Q: A small alanine on a helix of the bacterial HopJ type III effector protein sits right against a designed nanobody, offering both its methyl group and its backbone as contacts.

That protein is the target: MAHELLKRIANQEIIFSDVLTYIASQYVYTPTAFTNGNQVNEETENQGSAKVLAFAKINNLDKNQTLALFAEHYQAVLNDPNGDNHQNIRQFMHNGWDAVSFSGVVLTKK

This is the starting nanobody: EVQLVESGGGVVQPGRSLRLSCAASGFTFEYYIMHWVRQAPGKGLEWIGNIFVSNITAYNPSLKSLVTISRDDSTNTLYLQMNSLRAEDTAIYYCARSEITTYRRKFDYWGKGTLVTVSS

Modelled complex:
Amino acid sequence: MAHELLKRIANQEIIFSDVLTYIASQYVYTPTAFTNGNQVNEETENQGSAKVLAFAKINNLDKNQTLALFAEHYQAVLNDPNGDNHQNIRQFMHNGWDAVSFSGVVLTKK
Amino acid sequence: EVQLVESGGGVVQPGRSLRLSCAASGFTFEYYIMHWVRQAPGKGLEWIGNIFVSNITAYNPSLKSLVTISRDDSTNTLYLQMNSLRAEDTAIYYCARSEITTYRRKFDYWGKGTLVTVSS
């Protein structure tokens, strides 16, 4: 399941919106606040990141597998390492799972 | 300065095995999709396969049973294992890097290639 999604990203078959569409096909999403390193996200903020991080956690993905799910947005960070956009990606690159905390359940399996 | 340097090519007899290496430098190797591509004399480029994070691989279906791609992120090295080599496997073998961001296989950096000649 998660490996097939990563294979499709590696084959350049899908983009980030396709990742979110896949997650929506498998899970019921609930807006949820979360912290990720220095990035504090209210339940109305950065919920694409909430979905990806929650999905990756459920599927026991490691740091690099999780980053890959951000697709072209992860590549944008790789191309601009000194930039300040995509803070949830940048924080996760630096801190990994240890600095991620959800205030509730983001995804419930359908 | 991204650099990709292939090695391990040479003359080999049919039926034998050969391992090619690609030494990568100038970028954070473990973050990128790495590929092997070959070009036989007088032919176009043929994609062999790729490898991504956590050794997730994909292969050209016509070559899947004959090749194995692996990577060692601690030494920044990409490998191609080829078994049961045939004369038609004679080609220049290239390693290549791609970005995640396109719907097409777009290779932004290539090595110079290493020649494999399968001949008795």
């Amino acid at each position: 399941m998660a490996h097939e999604l990563l294979k499709r990203i590696a084959n350049q078959e899908i983009i980030f919106s396709d990742v979110l569409t896949y997650i929506a096909s498998q899970y019921v999403y609930t807006p949820t606040a979360f912290t990720n390193g220095n990035q504090v996200n209210e339940e109305t903020e950065n919920q694409g990141s909430a979905k990806v991080l929650a999905f990756a956690k459920i599927n026991n993905l490691d740091k690099n597998q999780t980053l890959a799910l951000f697709a072209e947005h992860y590549q944008a960070v790789l191309n601009d390492p000194n930039g300040d956009n995509h803070q949830n990606i940048r924080q996760f690159m630096h801190n990994g799972w240890d600095a991620v905390s959800f205030s509730g359940v983001v995804l419930t399996k359908k | 300065e991204v650099q990709l340097v292939e090695s391990g090519g040479g003359v080999v007899q049919p039926g034998r095995s050969l391992r090619l290496s690609c030494a990568a430098s100038g970028f954070t190797f473990e973050y990128y999709i790495m590929h092997w591509v070959r070009q036989a004399p007088g032919k176009g480029l043929e994609w062999i396969g790729n490898i991504f994070v956590s050794n997730i691989t994909a292969y050209n279906p016509s070559l899947k049973s004959l090749v194995t791609i692996s990577r060692d992120d601690s030494t920044n090295t990409l490998y191609l294992q080829m078994n049961s080599l045939r004369a038609e496997d004679t080609a220049i073998y290239y390693c290549a890097r791609s970005e995640i961001t396109t719907y097409r296989r777009k290779f932004d950096y290539w090595g110079k290639g290493t020649l494999v000649t399968v001949s008795s």

How do they fit together?

A: The alanine is target A10, with each chain numbered sequentially rather than by an antibody scheme. It meets binder I33, N50 and F52. Binder CDR2 also covers target H3, L6, K7, N64 and Q65, while CDR3 lies along the target's Q12 to I15 loop and reaches its Y74 and Q75. Every structure and binding outcome here comes from computational prediction, not measurement. Each variant mutates the working design, meaning the best binder so far.

Q: Binder S54, in CDR2, hydrogen-bonds to target D62 and Q65. Is the S54G variant going to bind the target worse?

A: No, about equally, by prediction. Glycine only grazes target N64 and Q65, and packing is lost between binder Y32 and target L78, and between binder V53 and target Q65. The serine's hydrogen bonds appear to add little, but S54 stays.

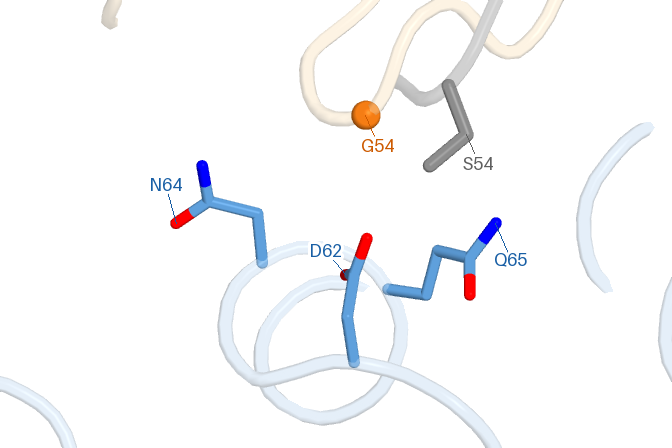
S54G is shown with the old side chain in gray, the new residue in orange, and target D62, N64 and Q65 in blue. Only one of the repeated predictions is pictured each time, with dashes for its possible hydrogen bonds; some don't hold up in repeat predictions, and the text doesn't count them.

Q: T101, in the binder's CDR3, rests against target Q75. Compare the T101G variant with the working design: which binds more tightly?

A: The variant, by a large predicted margin, so T101G is carried forward. Glycine just brushes target I14, I15, A71 and E72, but binder F52 and I100 now pack against target I9, and binder Y103 against target D18. Losing the side chain probably lets the loop settle closer, through extra room or a freer backbone.

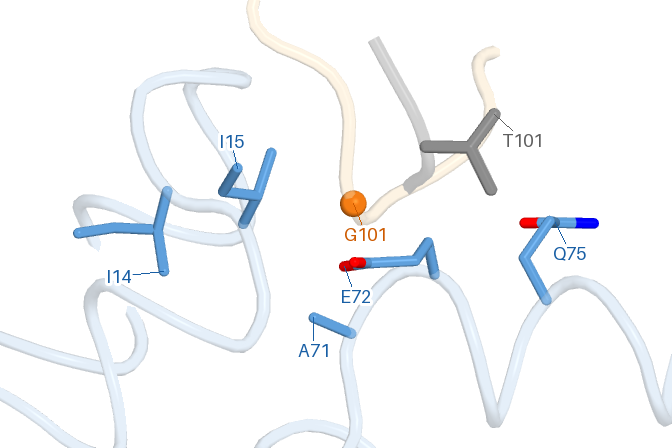
T101G is shown with target I14, I15, A71, E72 and Q75.

Q: Starting from that glycine and its light contacts, what's the binding outcome of G101L?

A: A large predicted reduction, so G101 stays. The variant cannot be placed reliably on the target, which leaves no new contacts to read. Leucine is plausibly too bulky for the space between target I15 and E72.

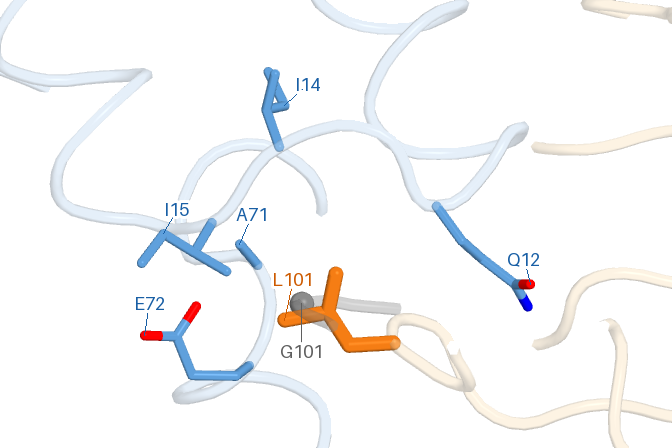
G101L is shown with target Q12, I14, I15, A71 and E72.

Q: Binder N50, in CDR2, hydrogen-bonds to the backbone of target A10 and to target N11. Pick the word for the N50D variant's binding: stronger or weaker?

A: Much weaker in the prediction, with no dependable bound arrangement. Aspartate has nearly the same shape, but it cannot donate a hydrogen bond to a backbone carbonyl, and its charge is probably costly to bury. N50 is kept.

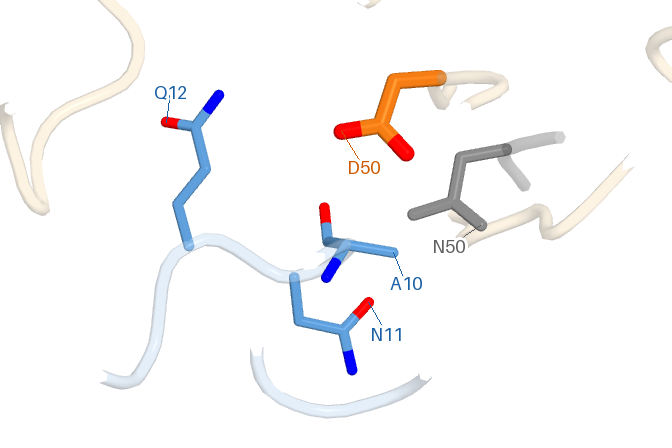
N50D is shown with target A10, N11 and Q12.

Q: Binder I56, also in CDR2, lies against target H3, L6 and K7. Is I56L going to bind worse?

A: No, the two are predicted to bind about equally. Leucine covers the same residues, suggesting that this helix face accepts either shape of hydrophobic side chain. The working design keeps I56.

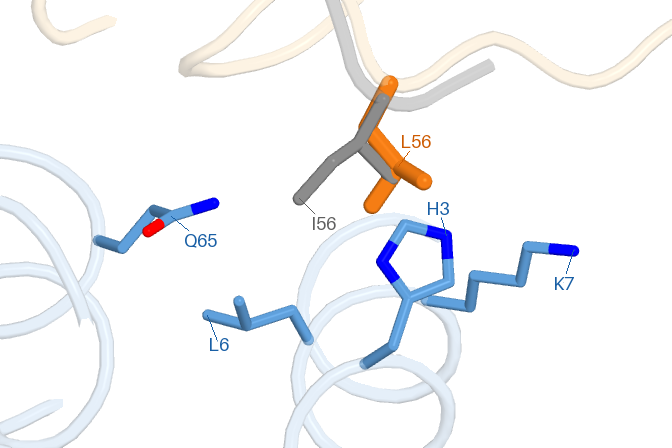
I56L is shown with target H3, L6, K7 and Q65.

Q: Its neighbor T57 only skims target K7. Which binds more tightly, T57Q or the working design?

A: Neither; they look equivalent as modelled. Glutamine also just skims target K7, although binder F52 loses its packing against target I9. Position 57 seems too peripheral for this swap to matter, and T57 remains.

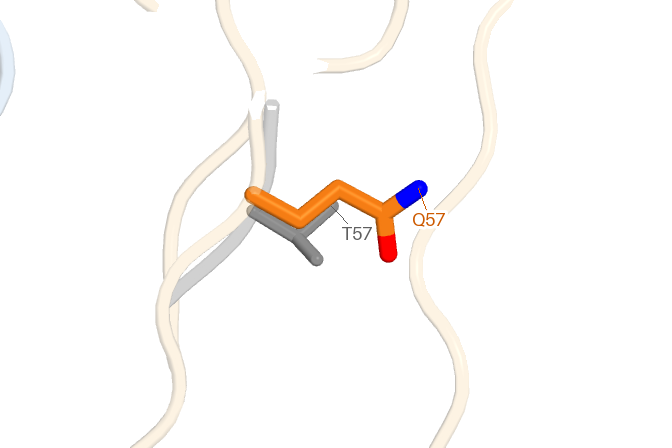
T57Q is shown, with no target residue near enough to draw.

Q: In the working design, R105 of CDR3 forms a salt bridge with target E13. What does R105S do to binding?

A: No meaningful shift is predicted. Serine gives up the salt bridge and makes only faint contact with target N11 and Q12. Charge pairs exposed to water often contribute little, which may be the case here. R105 stays.

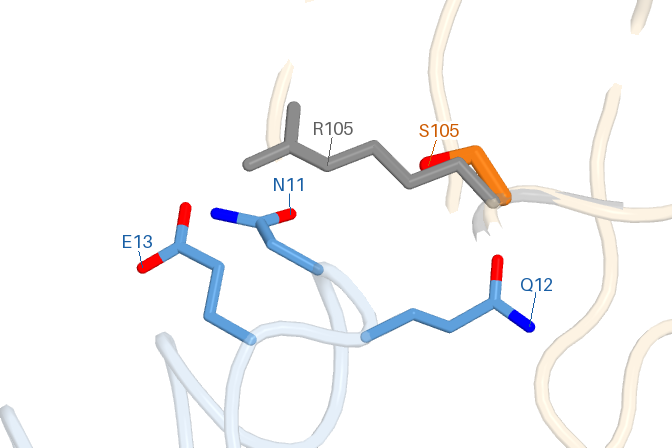
R105S is shown with target N11, Q12 and E13.

Q: Binder G101 lightly touches target I14, I15, A71 and E72. Is binding stronger or weaker with G101N?

A: Far weaker, as computed, so glycine is retained. Asparagine packs against target E72, but binder F52 and I100 come away from target I9, and binder Y103 stops packing against target D18. These are the very contacts that arrive with glycine, which supports the idea that a side chain here holds the loop away.

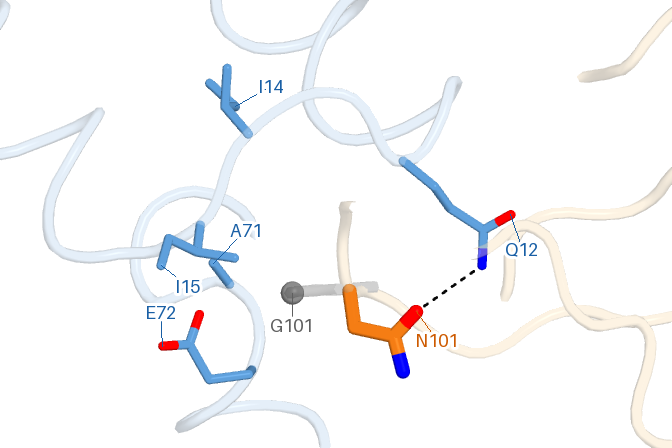
G101N is shown with target Q12, I14, I15, A71 and E72.

Q: I56N puts an amide where the binder's isoleucine meets target H3, L6 and K7. Will it bind worse?

A: Yes, far worse by prediction, and I56 stays. No trustworthy complex emerges. Since the similarly sized leucine is tolerated, polarity is the likely problem: asparagine makes a poor cover for target L6 and the hydrocarbon stem of target K7.

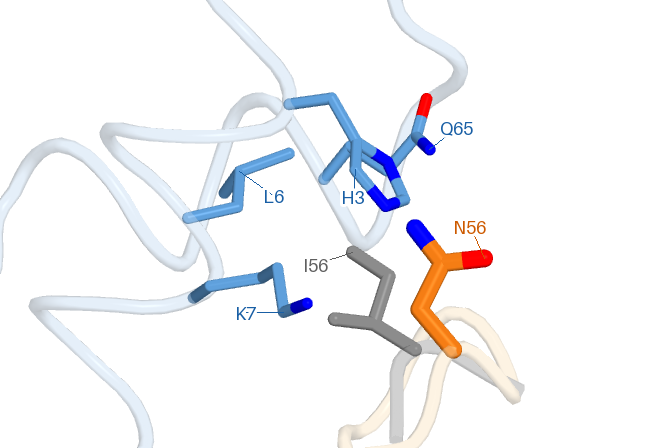
I56N is laid onto the working design's pose, with target H3, L6, K7 and Q65.

Q: N50L replaces the binder amide that bonds to target N11 and the A10 backbone. Between this variant and the working design, which binds more tightly?

A: The working design, by a wide computed margin, so it stands. The variant's position on the target is uncertain. Leucine carries no charge, yet like aspartate it lacks a side-chain hydrogen-bond donor, so it probably leaves the target's polar groups unsatisfied.

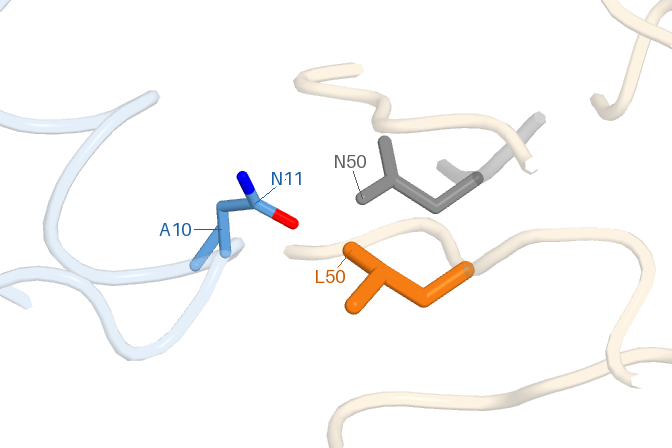
N50L is shown with target A10 and N11.

Q: Binder V53, in CDR2, packs against target N64 and Q65. What's the binding outcome of V53S?

A: A steep predicted drop, with no well-defined binding mode. Although those target residues are polar, valine presumably fits against their carbon atoms in a way that the smaller, water-loving serine cannot. V53 is kept.

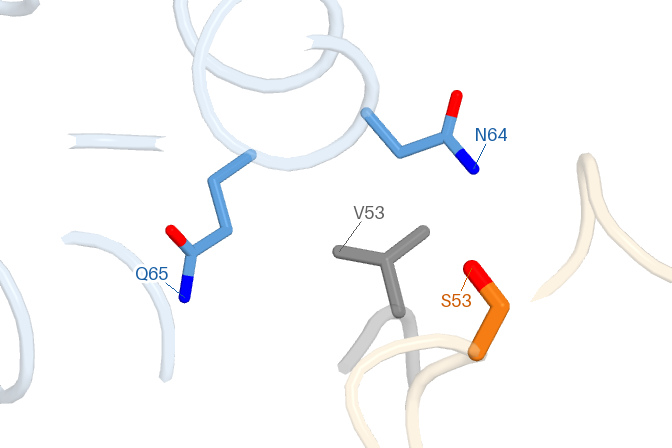
V53S is laid onto the working design's pose, with target N64 and Q65.

Q: Binder I33, in CDR1, sits against target A10. Which word fits the binding of I33P, stronger or weaker?

A: Much stronger, in the prediction, and I33P joins T101G in the working design. Proline still sits against target A10. Binder A58 gains packing against target K7, while binder I100 leaves target I9 and binder R105 loses its salt bridge to target E13. These contacts don't explain so large a gain; proline may stiffen CDR1 in a suitable shape.

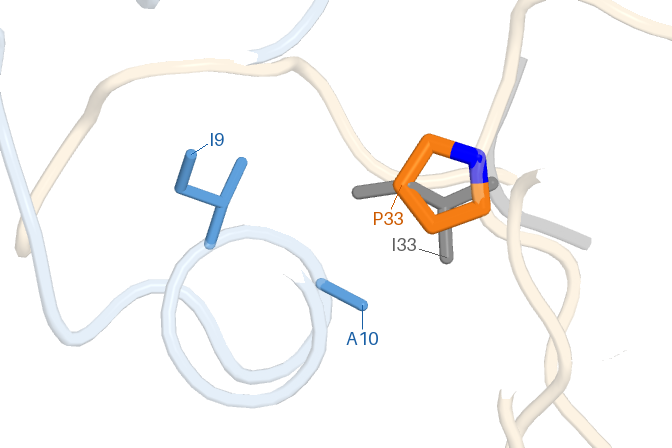
I33P is shown with target I9 and A10.

Q: Binder E30, in CDR1, hydrogen-bonds to target N64. Is the E30Q variant going to bind worse?

A: No, it is expected to bind about equally. Glutamine hardly reaches target N64, so neither the hydrogen bond nor the negative charge seems essential. E30 remains.

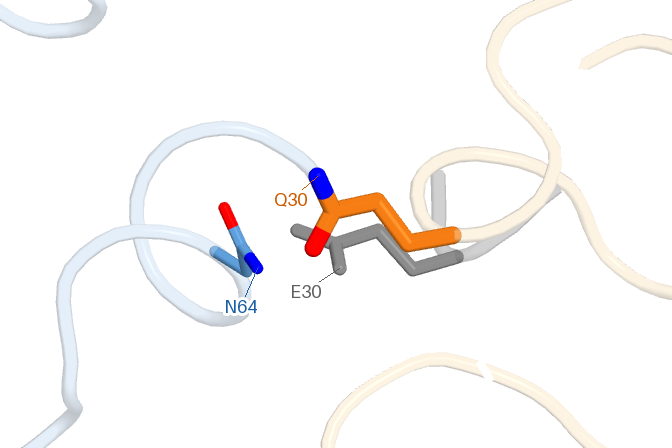
E30Q is shown with target N64.

Q: Binder N50 still bonds to target N11 and the A10 backbone. Compare N50Y with the working design: which binds more tightly?

A: Neither; the predictions look equivalent, and N50 stays. Tyrosine hydrogen-bonds to the backbone of target K7 and packs against target K7, A10 and N11. Binder Y31 picks up target M93, binder I100 trades target Y74 for target I9 and A68, and binder A58 leaves target K7. Unlike aspartate and leucine, tyrosine can donate a hydrogen bond, which may be why it is tolerated, though only this variant of the three also carries P33.

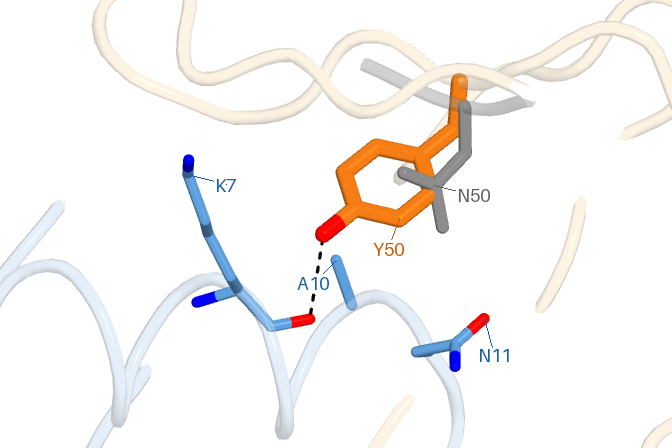
N50Y is shown with target K7, A10 and N11.

Q: Binder E99, in CDR3, leans on target Q75 and makes a backbone hydrogen bond to target Q12. What's the outcome of E99L?

A: No real shift in modelled binding. Leucine keeps the packing against target Q75 without the bond to target Q12, suggesting that this bond and the charge are both dispensable. E99 is retained.

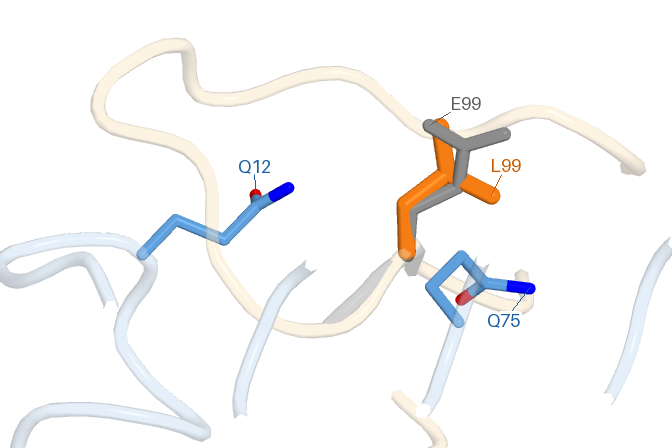
E99L is shown with target Q12 and Q75.

Q: Next door, binder S98 packs against target Q12. Does S98R make binding stronger or weaker?

A: Far weaker, according to the prediction, so S98 stays. The variant finds no convincing fit on the target. A long, charged arginine probably overfills a space that suits serine.

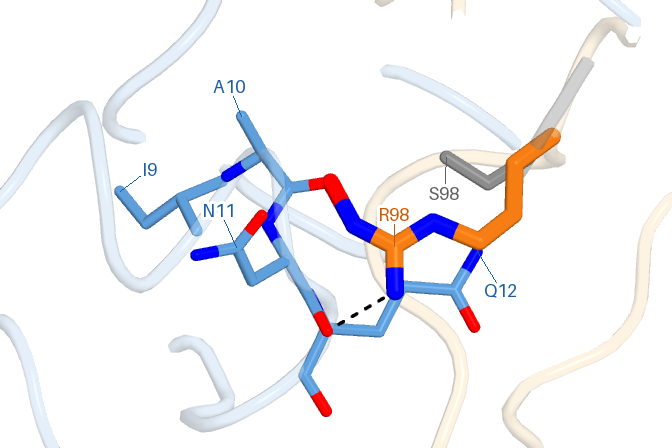
S98R is shown with target I9, A10, N11 and Q12.

Q: Binder A58, in CDR2, rests against target K7. Is A58E going to bind worse?

A: Yes, much worse, as computed, and A58 is kept. Glutamate might seem a natural partner for lysine, but there is no reliable complex to show such a pairing. The larger, charged side chain may instead disrupt a close fit.

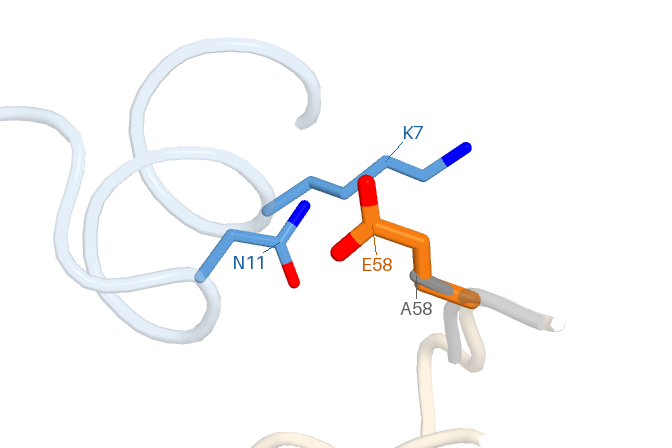
A58E is laid onto the working design's pose, with target K7 and N11.

Q: Which design ranks best overall?

A: The one carrying I33P and T101G, which is predicted to bind far better than the start and has a confidently modelled interface.

Its sequence is: EVQLVESGGGVVQPGRSLRLSCAASGFTFEYYPMHWVRQAPGKGLEWIGNIFVSNITAYNPSLKSLVTISRDDSTNTLYLQMNSLRAEDTAIYYCARSEIGTYRRKFDYWGKGTLVTVSS

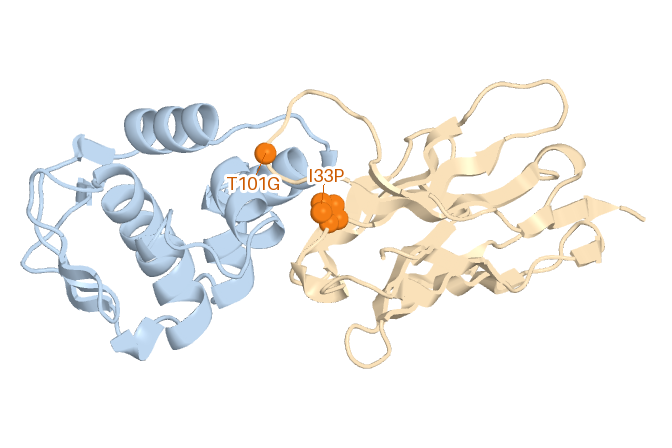
The whole final complex is shown with the target in pale blue, the binder in pale orange, and the I33P and T101G positions as orange spheres.

Q: What does this target want from a binder?

A: The predictions favor close, largely nonpolar packing against its helices: binder P33 and F52 around target A10, binder V53 against target N64 and Q65, and isoleucine or leucine at binder position 56 over target L6. Beside that patch, binder position 50 appears to need a hydrogen-bond donor, either asparagine or tyrosine.

In CDR3 they favor glycine at 101, with binder I100 against target A71 and Y74, and binder Y103 lying along target E13 to I15 and bonding to target D18. Binder positions 30, 54, 57, 99 and 105 tolerate the mutations tried, even where a hydrogen bond or salt bridge is lost.

They argue against a side chain at binder position 101, long charged residues at 58 and 98, small polar replacements at 53 and 56, and side chains at 50 that cannot donate a hydrogen bond.